Client: The target is a BON domain-containing protein from Chloroflexota: MTMFEKEIKLLVMAALRDNPDTCTQPIRVQVRGRNIMLSGLVANENVILEAIISVESVSEFLNVYSRLMVREAEATPAYRNMTATAAV

My starting binder is a nanobody, numbered sequentially rather than by an antibody scheme: QVQLVESGGGSVQAGGSLRLSCAASGSIANIELMGWYRQAPGKQRELVAAILNNGRAGYADFVKGRFTISRDNAKNTVYLQMNSLKPEDTAVYYCKAEEELYGDPFDFPNYWGQGTQVTVSS

Modelled complex:
């Protein structure tokens, strides 16, 4: 990781820490050039939106990509019981 | 061209404080990102803190709230307030400036100061 990439990662991590919607969420940040990849299991869709907004606020020249997913509750009974219904 | 001049280094006892300054001069309209690095004898230079021209700052994990980076855009000067200093903070501290974040990030013009010594005694 270059010095530039280390500086950008440090600033991106700070932006996520400063946002109350994202600061407690397990978000992993990966940097390559101007490309920022966000990944992890987070509480809800608002966290994903807020994370992207926060990282985009660091610099207009960054490309932000999200692989963040919402953490699911224990497996949904409907999907486990689909053999008991006529359709999906 | 951009010239960077660090000041404020010196010797202090553990638990003490120092404030480093880095003044940028020359063709400074394009400087968007400034930062502090440090290098202890026999170690690689490491990032301490960075700040954008909009005031957004980031810190290395080892700082743990002890240091604060700030920037006065009118003076094109960046500061590093270092509190609760430890002997392991002993190093030469370097200021770095980078021009606007555009084009190829691997081909950015950047500038370094000559460094200022910080020595923390136990």
């Amino acid at each position: 990781m270059t010095m530039f990439e280390k500086e950008i990662k440090l600033l991106v991590m700070a932006a996520l820490r400063d946002n109350p919607d994202t600061c407690t969420q397990p978000i992993r940040v990966q940097v390559r050039g101007r490309n920022i990849m966000l990944s992890g299991l987070v509480a809800n869709e608002n966290v994903i939106l807020e994370a992207i907004i926060s990282v985009e606020s660091v610099s207009e020249f960054l490309n932000v990509y999200s692989r963040l997913m919402v953490r699911e509750a224990e497996a949904t009974p409907a999907y486990r019981n689909m053999t008991a219904t006529a359709a999906v | 061209q951009v010239q960077l001049v660090e000041s404020g280094g010196g010797s202090v006892q553990a638990g003490g404080s120092l404030r480093l300054s880095c003044a940028a001069s020359g063709s400074i309209a394009n400087i968007e990102l400034m930062g502090w690095y440090r290098q202890a004898p026999g170690k690689q230079r490491e990032l301490v803190a960075a700040i954008l021209n909009n005031g957004r700052a980031g810190y290395a994990d080892f700082v743990k709230g002890r240091f604060t980076i700030s920037r006065d855009n009118a003076k094109n000067t960046v500061y590093l307030q270092m509190n609760s200093l430890k002997p392991e903070d002993t190093a030469v501290y370097y200021c770095k400036a980078e021009e606007e974040l555009y084009g190829d990030p691997f081909d950015f013009p950047n500038y370094w100061g000559q460094g200022t010594q910080v020595t923390v005694s136990s």

How does it sit?

Consultant: Every structure and change in binding here is a prediction, with no measurement behind it. The binder's framework residues Y37 and L47 lie against the target helix bearing M3, K6, E7 and L10. Target E7 accepts a hydrogen bond from Y37 and forms a salt bridge with binder K96, while binder E98 brings a like charge nearby. In CDR2, L52 and R56 cover target V58, and CDR3 reaches target F4, R34 and F61.

Client: What do L52I, Y59I and Y102D do in the first round?

Consultant: They are predicted to be strongly beneficial, making this the incumbent, the best design so far. In CDR2, I52 keeps target V58 but leaves L11, and position 59 still only grazes target L10. In CDR3, D102 meets target F61 as the tyrosine does. Binder N54 gains hydrogen bonds to the backbone of target S57 and V58, which may outweigh binder K64 approaching the like-charged target R17. No single mutation can take the credit.

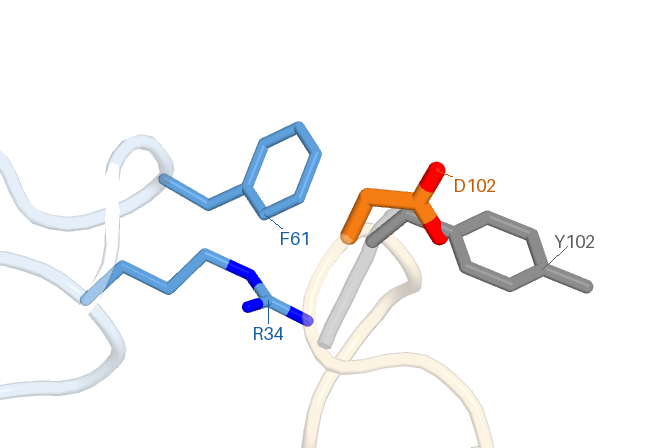
Y102D near target R34 and F61, with the old side chain gray, the new one orange and target residues blue. Each close-up shows one of several predicted models, with close polar atoms joined by dashes; the discussion ignores those that don't recur across predictions.

Client: And I52Y, E98D and G103R?

Consultant: That variant scores far below the incumbent, which stays. It has no reliable pose, so explanations are tentative. Tyrosine may be too large where I52 meets target V58, and arginine at 103 could repel target R34.

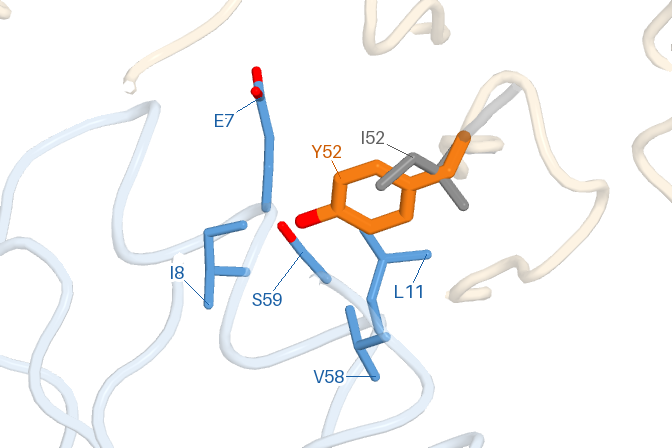
I52Y laid onto the earlier pose, near target L11 and V58.

Client: What about K96R, E98S and L101P in CDR3?

Consultant: This is expected to be a stronger binder and becomes the incumbent. R96 keeps the salt bridge to target E7 and adds packing against M3. S98 removes a negative charge beside E7, and P101 lies against target F4 and F61, though the backbone hydrogen bond to R34 goes. Binder Y37 also gains a hydrogen bond to target M3's backbone. Closer packing and reduced repulsion could both contribute.

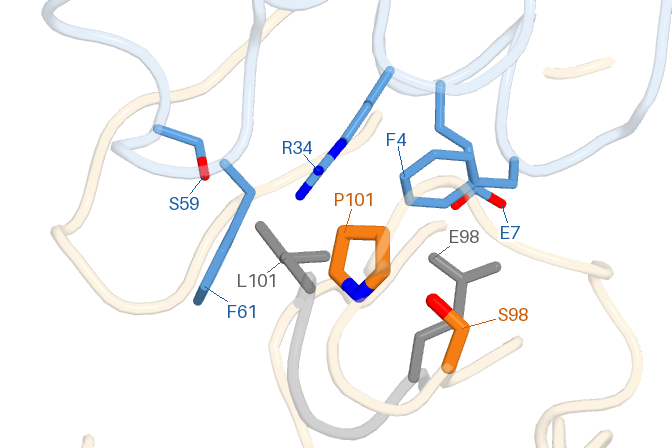
L101P and E98S with target F4, E7 and F61.

Client: Does D102S alone matter?

Consultant: It is predicted to be neutral and is not kept. By now D102 only skims target R34, and serine makes no lasting contact, so this CDR3 side chain seems to contribute little.

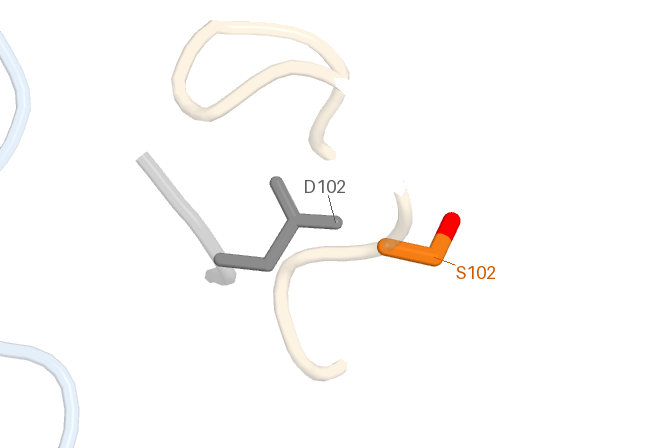
D102S, with the old binder laid onto the new pose and no target residue close enough to draw.

Client: How about A57I, G58Y and P101N?

Consultant: They are predicted to be strongly deleterious. Binder A57 and G58 sit lightly against the target helix around L11 and A14, where bulky replacements may not fit. Asparagine also replaces the proline lying on target F4 and F61. Without a dependable pose, the cause is uncertain.

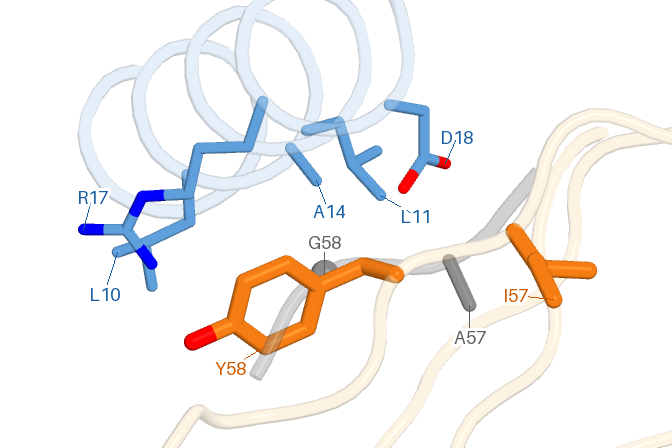
G58Y and A57I with target L10, L11 and A14.

Client: And G58K, I59T and D102E?

Consultant: This scores far below the incumbent and cannot be placed with confidence. All three original residues make only glancing contact, but a long lysine at 58 plausibly runs into the target helix.

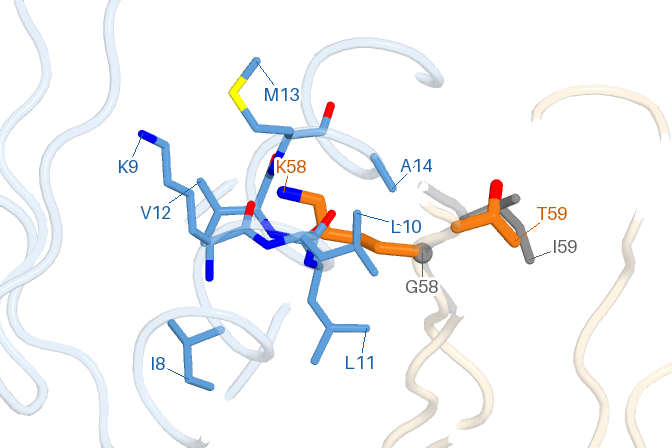
G58K and I59T laid onto the earlier pose, beside target L10, L11 and A14.

Client: What happens with E32G, A57I and G58A?

Consultant: A much weaker binder is expected, with no trustworthy pose. In CDR1, glycine removes the side chain resting on target F61, while both CDR2 mutations add bulk near target L11 and A14. Either could be responsible.

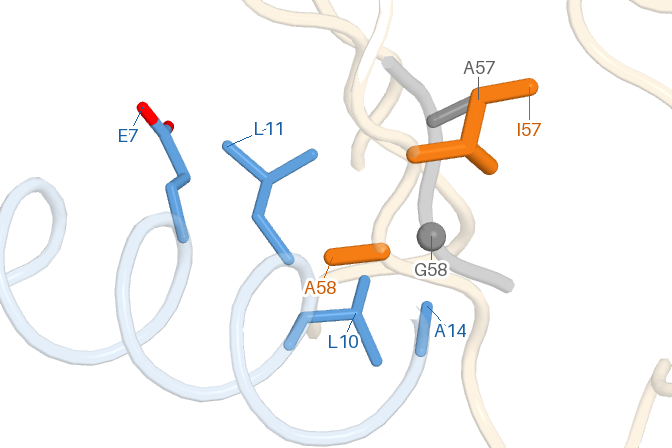
G58A and A57I laid onto the earlier pose, near target L10, L11 and A14.

Client: And A57S, G58L and R96K?

Consultant: The set is predicted to be highly deleterious, and its placement is unresolved. Lysine at 96 pairs with target E7 in earlier designs, so I suspect mainly leucine at 58 crowding target L10 and L11.

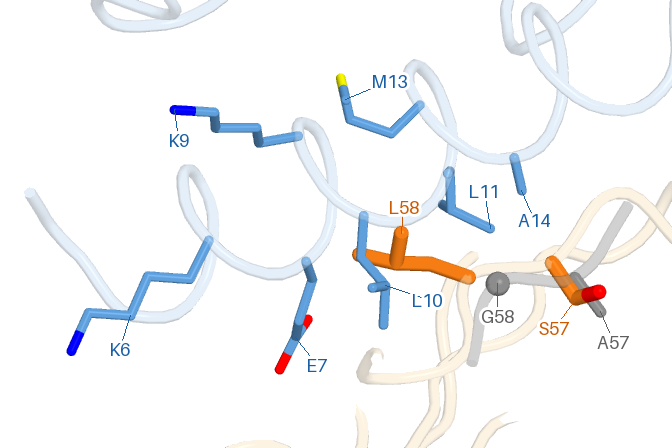
G58L and A57S laid onto the earlier pose, beside target L10, L11 and A14.

Client: What of I51F, D102K and G103W?

Consultant: They score about level with the incumbent, which stands. Binder F51 and K102 make no steady contact, and W103 only brushes target R34, as glycine does. These peripheral positions appear to tolerate added bulk or, at 102, a reversed charge.

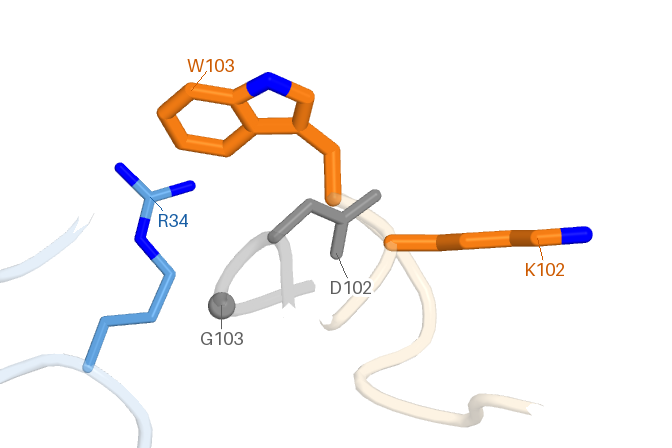
G103W and D102K near target R34, with the old binder laid onto the new pose.

Client: How does a round with A50V, S98T and F106W go?

Consultant: It scores below the incumbent. In CDR2, V50 adds target L10 to alanine's contacts with E7 and L11. In CDR3, W106 adds target R34, while T98 has no stable partner. However, binder E32 and L33 lose target F61 and F4 respectively, and Y37 loses its bond to target M3's backbone. The larger residues may nudge the binder out of its seat.

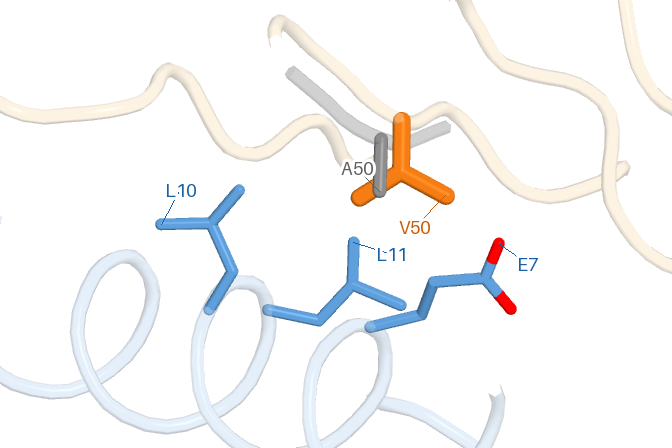
A50V with target E7, L10 and L11.

Client: And L33I, I59Y and R96K?

Consultant: Together they are predicted to be deleterious. I33 in CDR1 adds target L11, Y59 stays marginal, and K96 retains target M3 and E7. Binder R56 even gains a salt bridge to target D18. Losses elsewhere may count for more: binder E32 leaves target F61, and binder Y37 and N54 lose hydrogen bonds to the target backbone at M3 and V58.

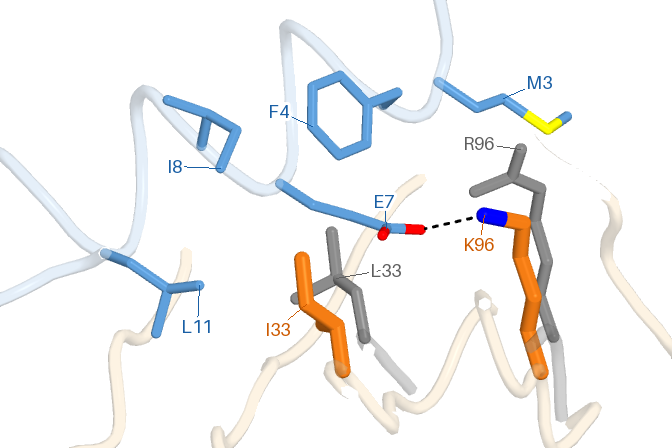
L33I and R96K with target M3, F4, E7 and L11.

Client: What does G58E do by itself?

Consultant: It scores far below the incumbent, with no credible pose. Here the mutation is isolated. Glycine hardly contacts target L10, L11 and A14, but its lack of a side chain probably lets that helix come close. Glutamate would push both bulk and charge against a nonpolar surface.

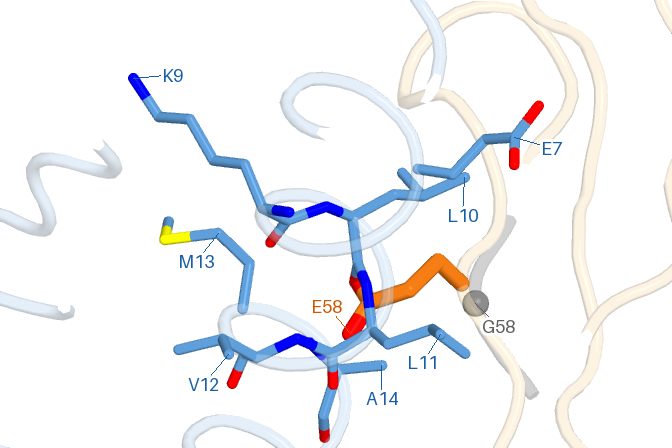
G58E laid onto the earlier pose, beside target L10, L11 and A14.

Client: And S98E by itself?

Consultant: It is predicted to be beneficial and gives the new incumbent. Serine scarcely reaches target F4, whereas glutamate packs against it. Binder E32 also trades target F61 for a salt bridge with R34, and binder F106 leaves target G33. This restores the starting residue without its earlier closeness to target E7, perhaps because R96 and P101 change its surroundings. The earlier gain may therefore have come despite E98S.

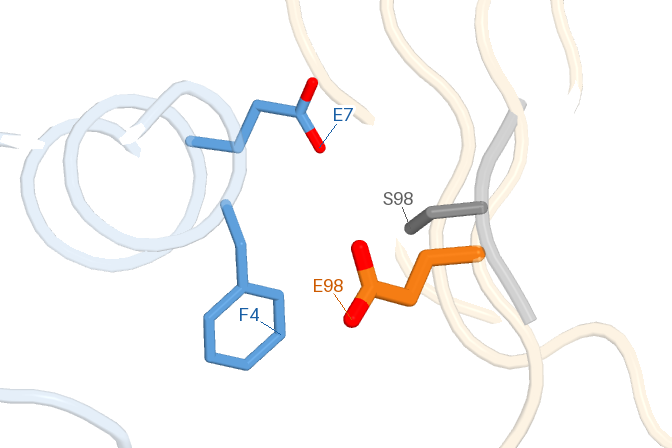
S98E with target F4 and E7.

Client: What about R96K, P101L and P105N?

Consultant: That is expected to be a much weaker binder. K96 keeps the salt bridge to target E7 but loses M3, L101 touches target F4 and F61 instead of R34 and F61, and position 105 remains uninvolved. Binder E98 again sits near target E7's charge, while the binder's E32 salt bridge and Y37's bond to the target backbone disappear. This suggests that R96, P101 or both support the arrangement around E98.

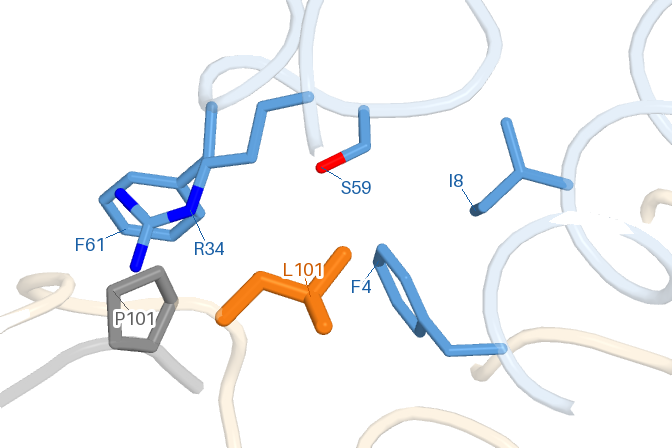
P101L with target F4, R34 and F61.

Client: And E32L, L33V and R56K?

Consultant: The combination is predicted to be neutral and is not carried forward. L32 exchanges polar bonds to target R34 and S59 for nonpolar contact with F4 and F61. The smaller V33 keeps only target F4, and K56 touches target S57 without the hydrogen bond. Binder F108 picks up target R34, so gains and losses may cancel.

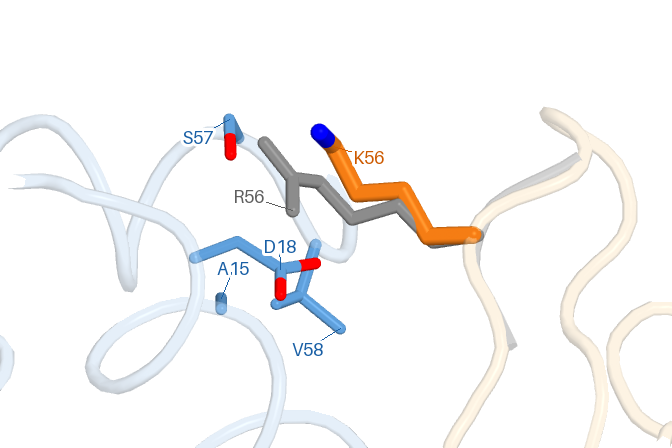
R56K with target D18, S57 and V58.

Client: How do N54G, A57L and G58D fare?

Consultant: They score far below the incumbent, and no convincing pose emerges. Glycine removes the amide that binder N54 offers the backbone of target S57 and V58, while aspartate at 58 probably shares glutamate's difficulty.

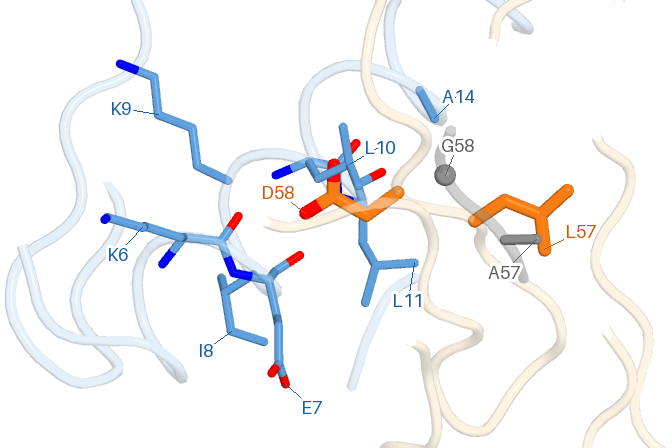
G58D and A57L laid onto the earlier pose, near target L10, L11 and A14.

Client: What about I52V, N54L and P101L?

Consultant: A weaker binder is predicted. The shorter V52 barely reaches target L11 and V58, and leucine at 54 cannot make asparagine's side-chain hydrogen bonds. L101 shifts from target R34 toward F4, and binder E32 loses its polar bonds. New contacts, including binder R56 with target D18, apparently do not compensate.

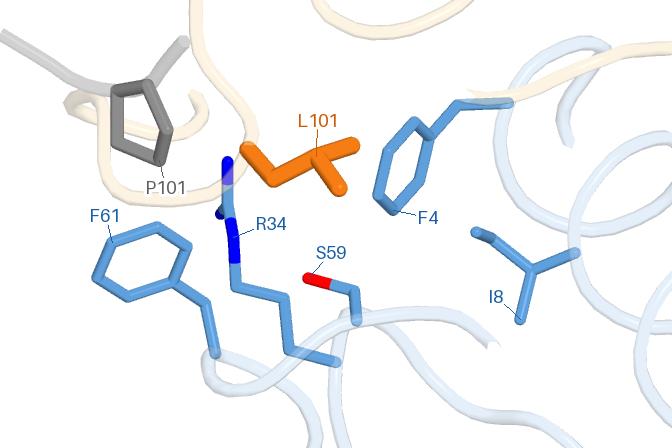
P101L near target F4, R34 and F61, with the old binder laid onto the new pose.

Client: And R56S, G58S and I59V?

Consultant: They are predicted to be strongly deleterious. S56 gives up arginine's hold on target S57 and V58, and V59 remains marginal. S58 now presses on target L10, while binder D61 loses its salt bridge to target R17. Even serine may wedge the surfaces apart, though this round cannot separate that from losing R56.

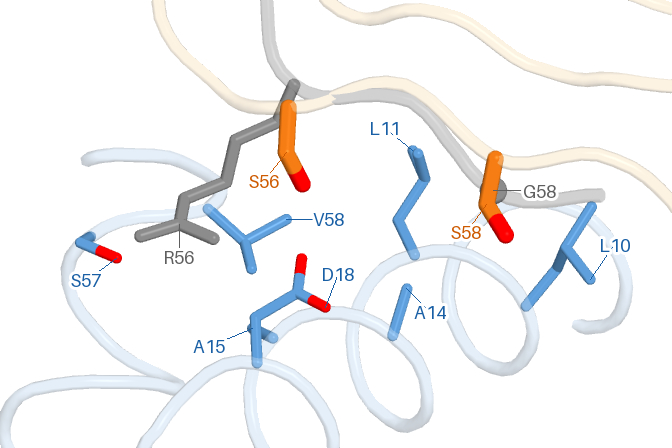
R56S and G58S with target L10, L11, S57 and V58.

Client: Which design is best overall?

Consultant: The incumbent after S98E, which scores far above the start and has a confidently predicted interface. It carries L52I, Y59I, K96R, L101P and Y102D: QVQLVESGGGSVQAGGSLRLSCAASGSIANIELMGWYRQAPGKQRELVAAIINNGRAGIADFVKGRFTISRDNAKNTVYLQMNSLKPEDTAVYYCRAEEEPDGDPFDFPNYWGQGTQVTVSS

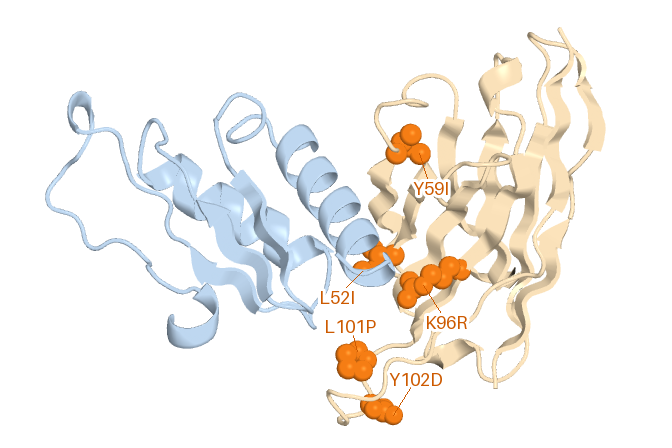
The final complex, with the target pale blue, the binder pale orange and side chains that differ from the start as orange spheres.

Client: So what does this target want from a binder?

Consultant: The predictions favor polar partners for target E7, surrounded by close packing. Binder Y37 and R96 supply the hydrogen bond and positive charge, and both lie on target M3. Binder L33, L47 and a small A50 cover the same helix, while E98 reaches target F4, a benefit seen with R96 and P101 present.

Around target S57 and V58, they favor a medium-sized aliphatic residue at binder 52 and hydrogen-bond donors at 54 and 56. Near target R34 and F61, they favor a compact proline at 101, while 32 can be acidic or, alongside other mutations, nonpolar. Binder 102 appears permissive.

Above all, they favor keeping glycine at binder 58. Every variant replacing it scores far lower, although only G58E is tested alone. They also argue against gaining new contacts at the cost of the hydrogen bonds from Y37 and N54 to the target's backbone.